Engineer: The target is adenosylmethionine decarboxylase from Neisseriaceae.

Target sequence: MQPENHGLLDLYGCDVESLKDEGRLKNWLSEAAEAAGATILGSHFHTFGGEGGVTGVLLLAESHISIHTWPEHGFAAVDAFICGSSELETVRQILQTALQATNSEWTVYRRGSRWD

Starting nanobody, numbered sequentially like the target: EVQLVESGGGLVQPGRSLTLSCAASGFTISNEIMGWYRQAPGKQRELVAAIIRRITRYADSVKGRFTISRDNAKNSIYLQMNSLRPEDTALYYCARINDEISEDDDVWGQGTQVTVSS

Backbone model:
């Protein structure tokens, strides 16, 4: 198995109600992982309550996807650690579309480049 | 030889419905983000609807009236347009979307005209 790519995805202008909804966020992270061909091992999500956001992680056999939301700013911070660049791009596209983001920032780091 | 071919445009009266179709060739749509843009005369092109797998996104101006769908077996997407209004008049483009926010690297069809008028 080759080193994986780690994407940092900042999503702006997101749908505020979705950013407060743990169930939707868990379902969308799961959909993204499935579309990327990843095996889901488990998850842990926490809702801060009231108008507060959600923080969570989806554990994968190969890596993970995490999210932290700030509904008051319409903002979601995602990190996706996925094997394969096209698979990582699929995760970005699904989450950007699902959250209805109007602007985004995307940075990708290769992890384990000195492994070989 | 990636191609997107739109069809189904035409002249319709306000309040009526129209279905647009887009057939893709040269690639498989199943995991791609696909969608519809429109451009009215003198206006910037805008995203109308997008779909990736089961997830959909709509412009506020069309929510509740338009429905995007896909048929992977026919390698096609559709736009069901109900309750049409004169402001829906535009050239409608099918697209393989790289990024809904930026149109860079999107693949486009030729477009099909929709005119909503008495």
């Amino acid at each position: 198995m080759q080193p994986e790519n780690h994407g940092l995805l900042d999503l702006y202008g997101c749908d505020v109600e979705s950013l407060k909804d743990e169930g939707r966020l868990k379902n969308w992270l799961s959909e993204a992982a499935e579309a990327a061909g990843a095996t889901i091992l488990g998850s842990h999500f926490h809702t801060f309550g009231g108008e507060g956001g959600v923080t969570g992680v989806l554990l994968l056999a190969e890596s993970h996807i995490s999210i932290h939301t700030w509904p008051e700013h319409g903002f979601a911070a995602v990190d996706a650690f996925i094997c394969g660049s096209s698979e990582l791009e699929t995760v970005r596209q699904i989450l950007q579309t699902a959250l209805q983001a109007t602007n985004s920032e995307w940075t990708v780091y290769r992890r384990g480049s000195r492994w070989d | 030889e990636v191609q997107l071919v739109e069809s189904g445009g035409g002249l319709v009266q306000p309040g009526r419905s129209l279905t647009l179709s887009c057939a893709a060739s040269g690639f498989t749509i199943s995991n791609e983000i696909m969608g519809w843009y429109r451009q009215a005369p003198g206006k910037q092109r805008e995203l109308v609807a997008a779909i990736i797998r089961r997830i959909t996104r709509y412009a506020d101006s069309v929510k509740g009236r338009f429905t995007i769908s896909r048929d992977n077996a026919k390698n096609s997407i559709y736009l069901q347009m109900n309750s049409l209004r004169p402001e829906d008049t535009a050239l409608y483009y099918c697209a393989r979307i790289n990024d809904e926010i930026s149109e860079d690297d999107d693949v486009w069809g030729q477009g099909t005209q929709v005119t909503v008028s008495s």

All structures and outcomes here are computed predictions, unconfirmed by experiment.

How does I55Q+I101Q in the binder fare? I55 in CDR2 rests against target W28, T97 and A98, and I101 in CDR3 against target Q96, T102 and N103.

Analyst: The calculation disfavors it, and no reliable pose emerges. Polar glutamines probably replace hydrophobic packing poorly, though either substitution could be responsible.

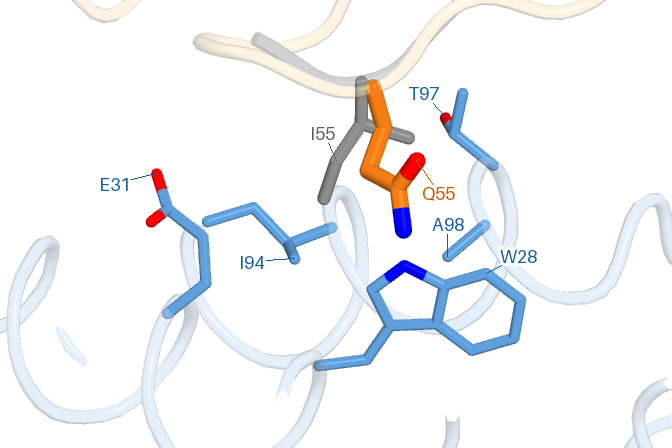
I55Q overlaid on the parent's pose near target W28, T97 and A98, with the old side chain gray, the new one orange and target residues blue. Throughout, dashed lines are the polar contacts of just the one model drawn; the text counts only contacts that most of the models share.

Engineer: What about N98Y+I101L, both in CDR3? Binder N98 hydrogen-bonds through its backbone to target R92 and Q93, while I101 lies against target Q96, T102 and N103.

Analyst: This variant is favored and becomes the parent. Y98 keeps the backbone bond to target Q93 and adds a hydrogen bond to target E89, while L101 retains isoleucine's partners. Tyrosine's reach, leucine's shape or both may help.

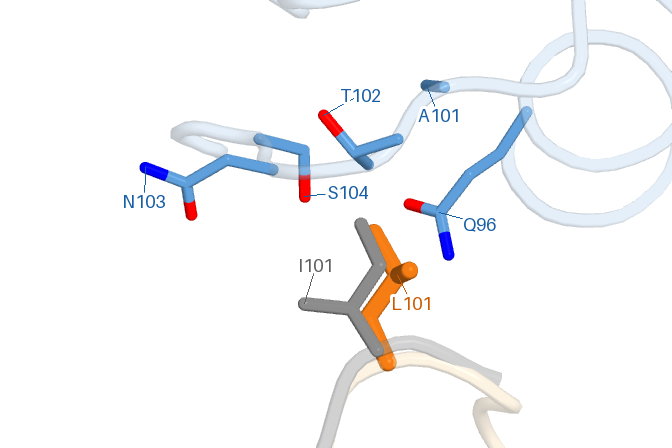
I101L beside target Q96, T102 and N103.

Engineer: And Y98G+L101N? Y98 bonds to target E89 and Q93, and L101 covers target Q96, T102 and N103.

Analyst: The calculation strongly disfavors the pair and cannot place the binder confidently. Glycine may loosen the loop while asparagine sacrifices nonpolar surface.

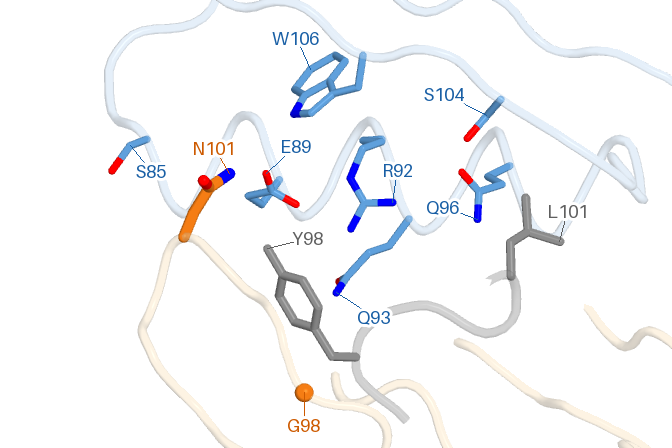
Y98G+L101N overlaid on the parent's pose near target E89, Q93 and Q96.

Engineer: T28S+Y98A changes binder T28 in CDR1, which has no consistent contact, and the tyrosine bonded to target E89 and Q93. What happens?

Analyst: It is heavily disfavored, with no dependable pose. Losing the large interface side chain seems the likelier cause, but a contribution from T28S cannot be excluded.

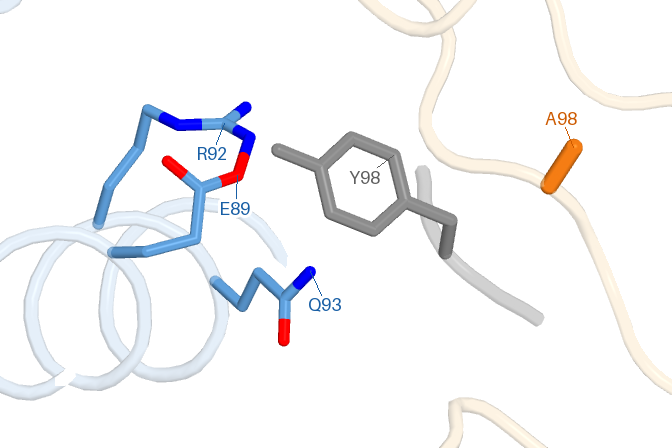
Y98A beside target E89, R92 and Q93.

Engineer: Binder E100 in CDR3 hydrogen-bonds to target T97. How does E100V compare?

Analyst: The calculation favors it, so it carries forward. V100 makes a backbone bond to target Q93, binder D99 settles against that glutamine, and binder R57 shifts a bond from the backbone of target Q100 to that of Q96. Binder Y98 loses its bonds to target E89 and Q93. The benefit may come from this rearrangement more than from valine itself.

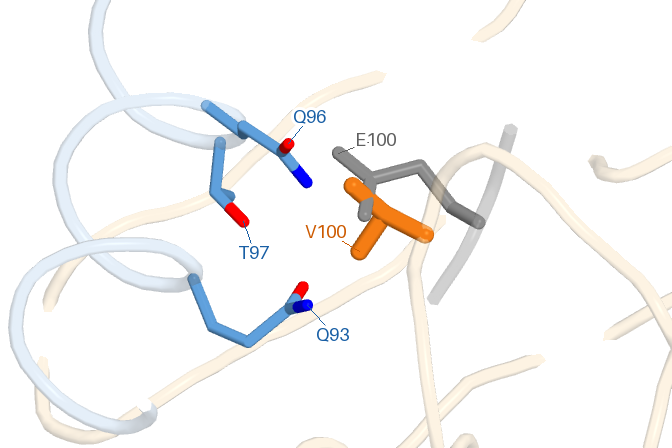
E100V beside target Q93, Q96 and T97.

Engineer: In CDR1, I33 leans on target Q93. What does I33L do?

Analyst: It is favored and joins the parent. L33 still meets target Q93, binder I97 gains a backbone bond to that residue, and Y98 regains target E89. The contacts gained with E100V disappear. Leucine's different branching plausibly lets CDR3 seat better.

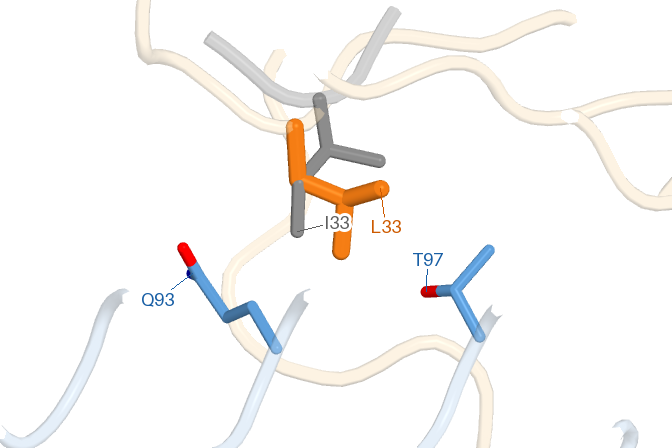
I33L beside target Q93 and T97.

Engineer: Binder V100 now sits against target Q96. What about V100H?

Analyst: That substitution is disfavored. H100 touches target Q96 and T97 and hydrogen-bonds to the latter, but binder L101 loses its packing against target Q96. The ring may gain its contacts at its neighbor's expense.

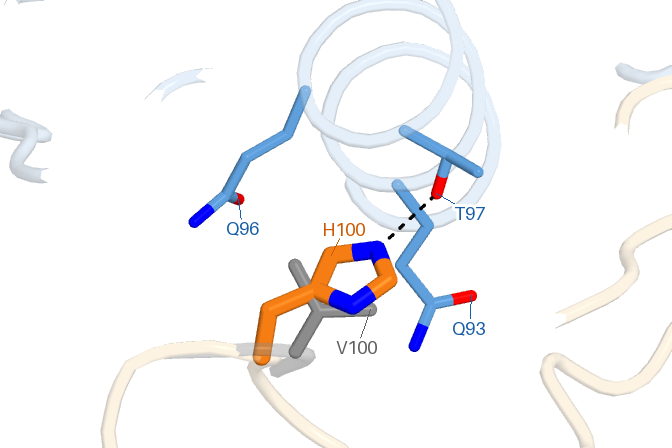
V100H beside target Q93, Q96 and T97.

Engineer: R57 in CDR2 lies along target Q100 and bonds to the backbone of target A101. How does R57T fare?

Analyst: The calculation disfavors it by a wide margin. T57 contacts target T97 instead, apparently too short to reach the loop beyond the helix. Binder I97 also loses its bond to target Q93 and Y98 its hold on target E89, although V100 gains a backbone bond to target Q93.

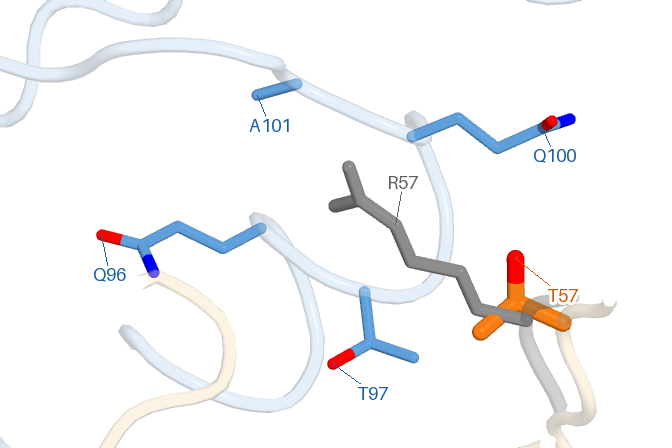
R57T beside target T97, Q100 and A101.

Engineer: And E32Q+V100E? E32 in CDR1 has no regular target partner, and V100 rests on target Q96.

Analyst: The pair is favored and becomes the parent. Q32 makes no steady contact, while E100 hydrogen-bonds to target Q96 and T97. Binder R57 adds a bond to the backbone of target Q100 and L101 reaches target A101, though R53 loses packing against target E31. Valine was preferred to glutamate earlier, so glutamate may suit the changed surroundings, or removing the charge at binder position 32 may supply the gain.

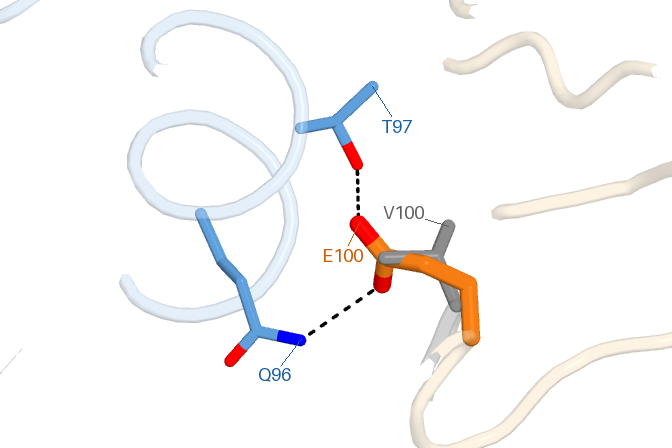
V100E beside target Q96 and T97.

Engineer: What about T56Y+R57P in CDR2? T56 only grazes target T97, while R57 bonds to the backbone of target Q100 and A101.

Analyst: It is strongly disfavored, and its placement is uncertain. Proline cannot donate arginine's hydrogen bonds and may distort the backbone, while tyrosine could add crowding.

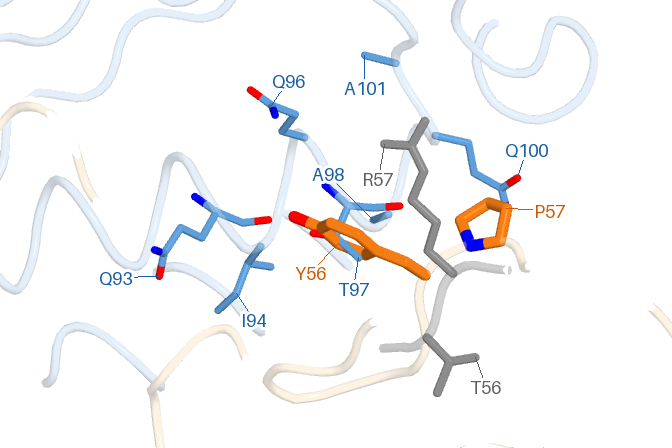
T56Y+R57P overlaid on the parent's pose near target T97, Q100 and A101.

Engineer: R53 in CDR2 forms a salt bridge with target E31 and touches target A35, and I97 in CDR3 has its backbone bond to target Q93. How does R53L+I97T do?

Analyst: The calculation sharply disfavors it. L53 lies against target I94, and T97 merely brushes target Q93. The lost charge pair is a plausible cost, but so is disturbing the base of CDR3.

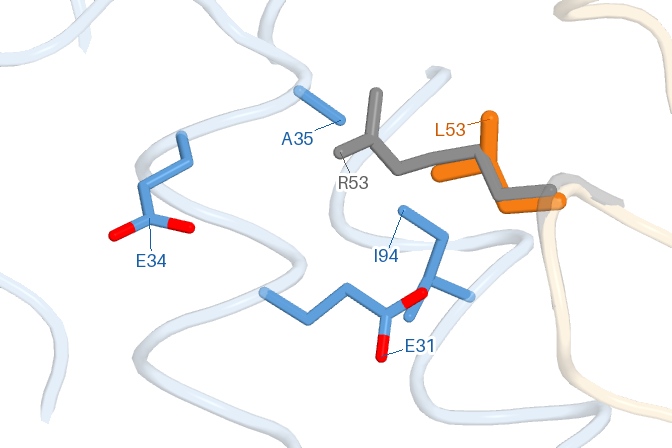
R53L beside target E31, A35 and I94.

Engineer: And L33Q+Y98M? Binder L33 contacts target Q93. Y98 packs against and bonds to target E89, with backbone bonds to target R92 and Q93.

Analyst: This variant is heavily disfavored and has no trustworthy pose. Glutamine may spoil a nonpolar fit, and methionine lacks tyrosine's ring and hydroxyl. Their effects cannot be separated.

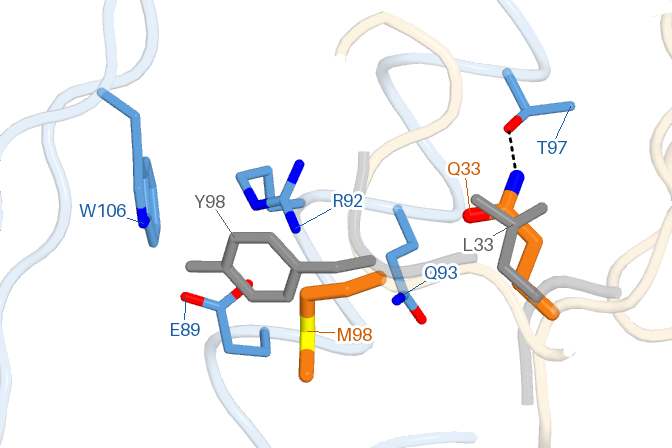
L33Q+Y98M beside target E89, R92 and Q93.

Engineer: Binder L101 now spans target Q96, A101, T102 and N103. What does L101S do?

Analyst: It is disfavored. Serine only skims target Q96 and T102 through S104, and binder E100 trades its contacts with target Q96 for packing against T97. This single substitution suggests that the patch needs a larger, nonpolar side chain.

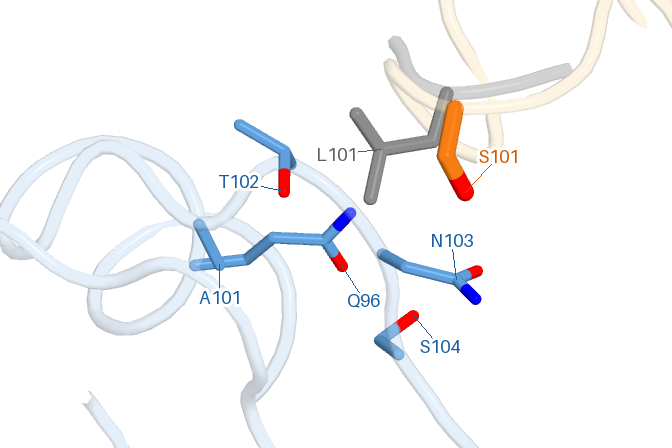
L101S beside target Q96 and A101 through S104.

Engineer: What about Y98H, where the tyrosine's side chain engages target E89 and its backbone target R92 and Q93?

Analyst: The calculation has no clear preference, so the parent stays. H98 keeps both backbone bonds without contacting target E89, which suggests that contact is dispensable.

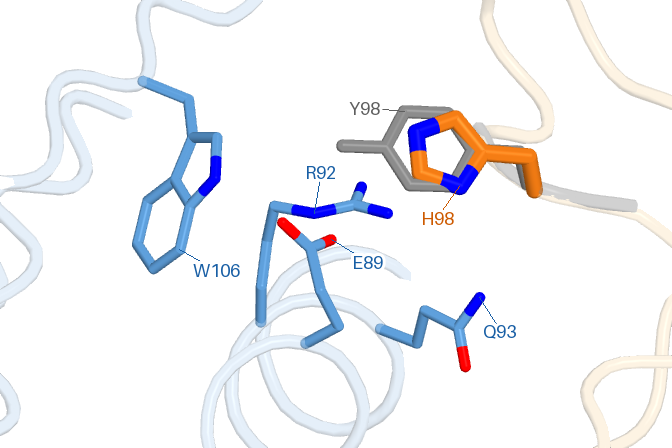
Y98H beside target E89, R92 and Q93.

Engineer: Y98G+E100V replaces that same tyrosine and the glutamate bonded to target Q96 and T97. How does it compare?

Analyst: It is disfavored. G98 retains the backbone bonds, but V100 hardly reaches target Q96 and T97. Among other shifts, binder I52 loses target T97 and R57 its bond to target Q100. Backbone bonds alone seem unable to make up for the two lost side chains.

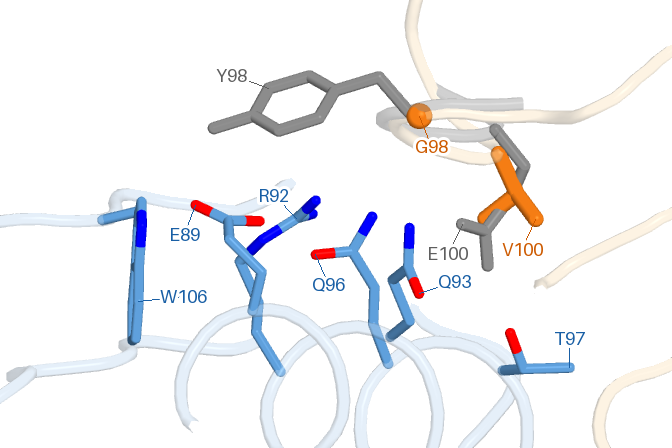
Y98G+E100V beside target E89, Q93, Q96 and T97.

Engineer: And Y98R+D99N? Y98 engages target E89, R92 and Q93, while binder D99 forms a salt bridge with target R92 and a hydrogen bond to target Q96.

Analyst: It comes out about level, and the parent is kept. R98 preserves the backbone bonds and forms a salt bridge with target E89, but lies near positively charged target R92. N99 keeps the hydrogen bond and touches target R92 without the salt bridge. The electrostatic gains and losses may cancel.

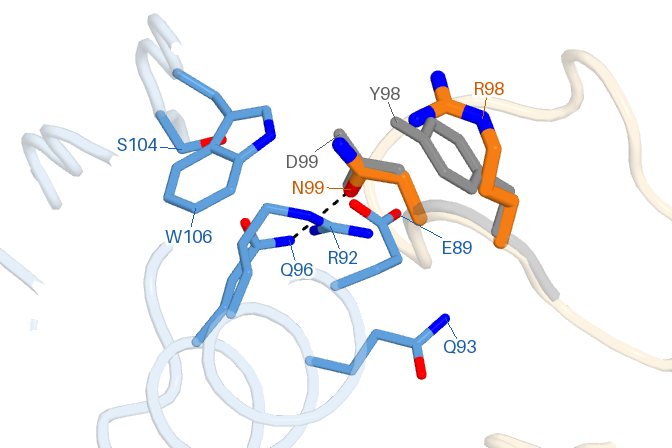
Y98R+D99N beside target E89, R92 and Q96.

Engineer: Which design is best overall?

Analyst: The one carrying E32Q+I33L+N98Y+I101L, with binder position 100 back at glutamate. The calculation strongly favors it over the start, and its interface is confidently predicted.

Final sequence: EVQLVESGGGLVQPGRSLTLSCAASGFTISNQLMGWYRQAPGKQRELVAAIIRRITRYADSVKGRFTISRDNAKNSIYLQMNSLRPEDTALYYCARIYDELSEDDDVWGQGTQVTVSS

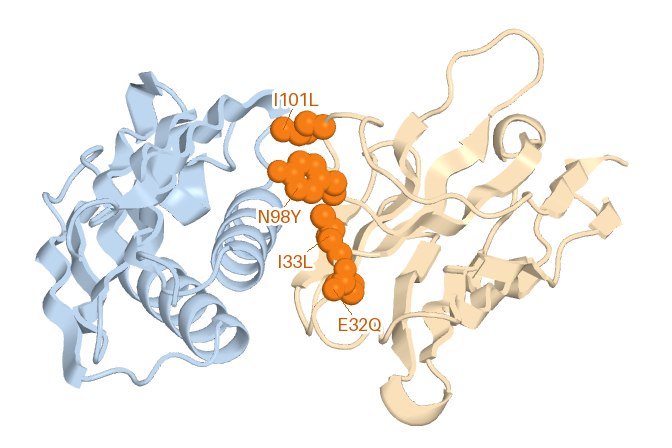
The final complex, with the target pale blue, the binder pale orange and side chains that differ from the start as orange spheres.

Engineer: What does this target want from a binder?

Analyst: The predictions favor hydrophobic packing along the target helix running from E89 to A98 and beside it. Binder L33, I52 and I55 supply this, with L101 extending to target T102 and N103. They also favor a long hydrogen-bond donor, binder R57, for the backbone of target Q100 and A101, and probably a positive R53 opposite target E31.

In CDR3, backbone bonds hold target R92 and Q93. Binder position 98 appears to suit a sizable side chain capable of hydrogen bonding, such as tyrosine or histidine, while position 100 takes glutamate or valine depending on context.

The clearest things to avoid in the binder are threonine at 57, histidine at 100 and serine at 101. Glutamine at 33 or 55 and very small residues at 98 also look unfavorable, though that evidence comes only from paired substitutions.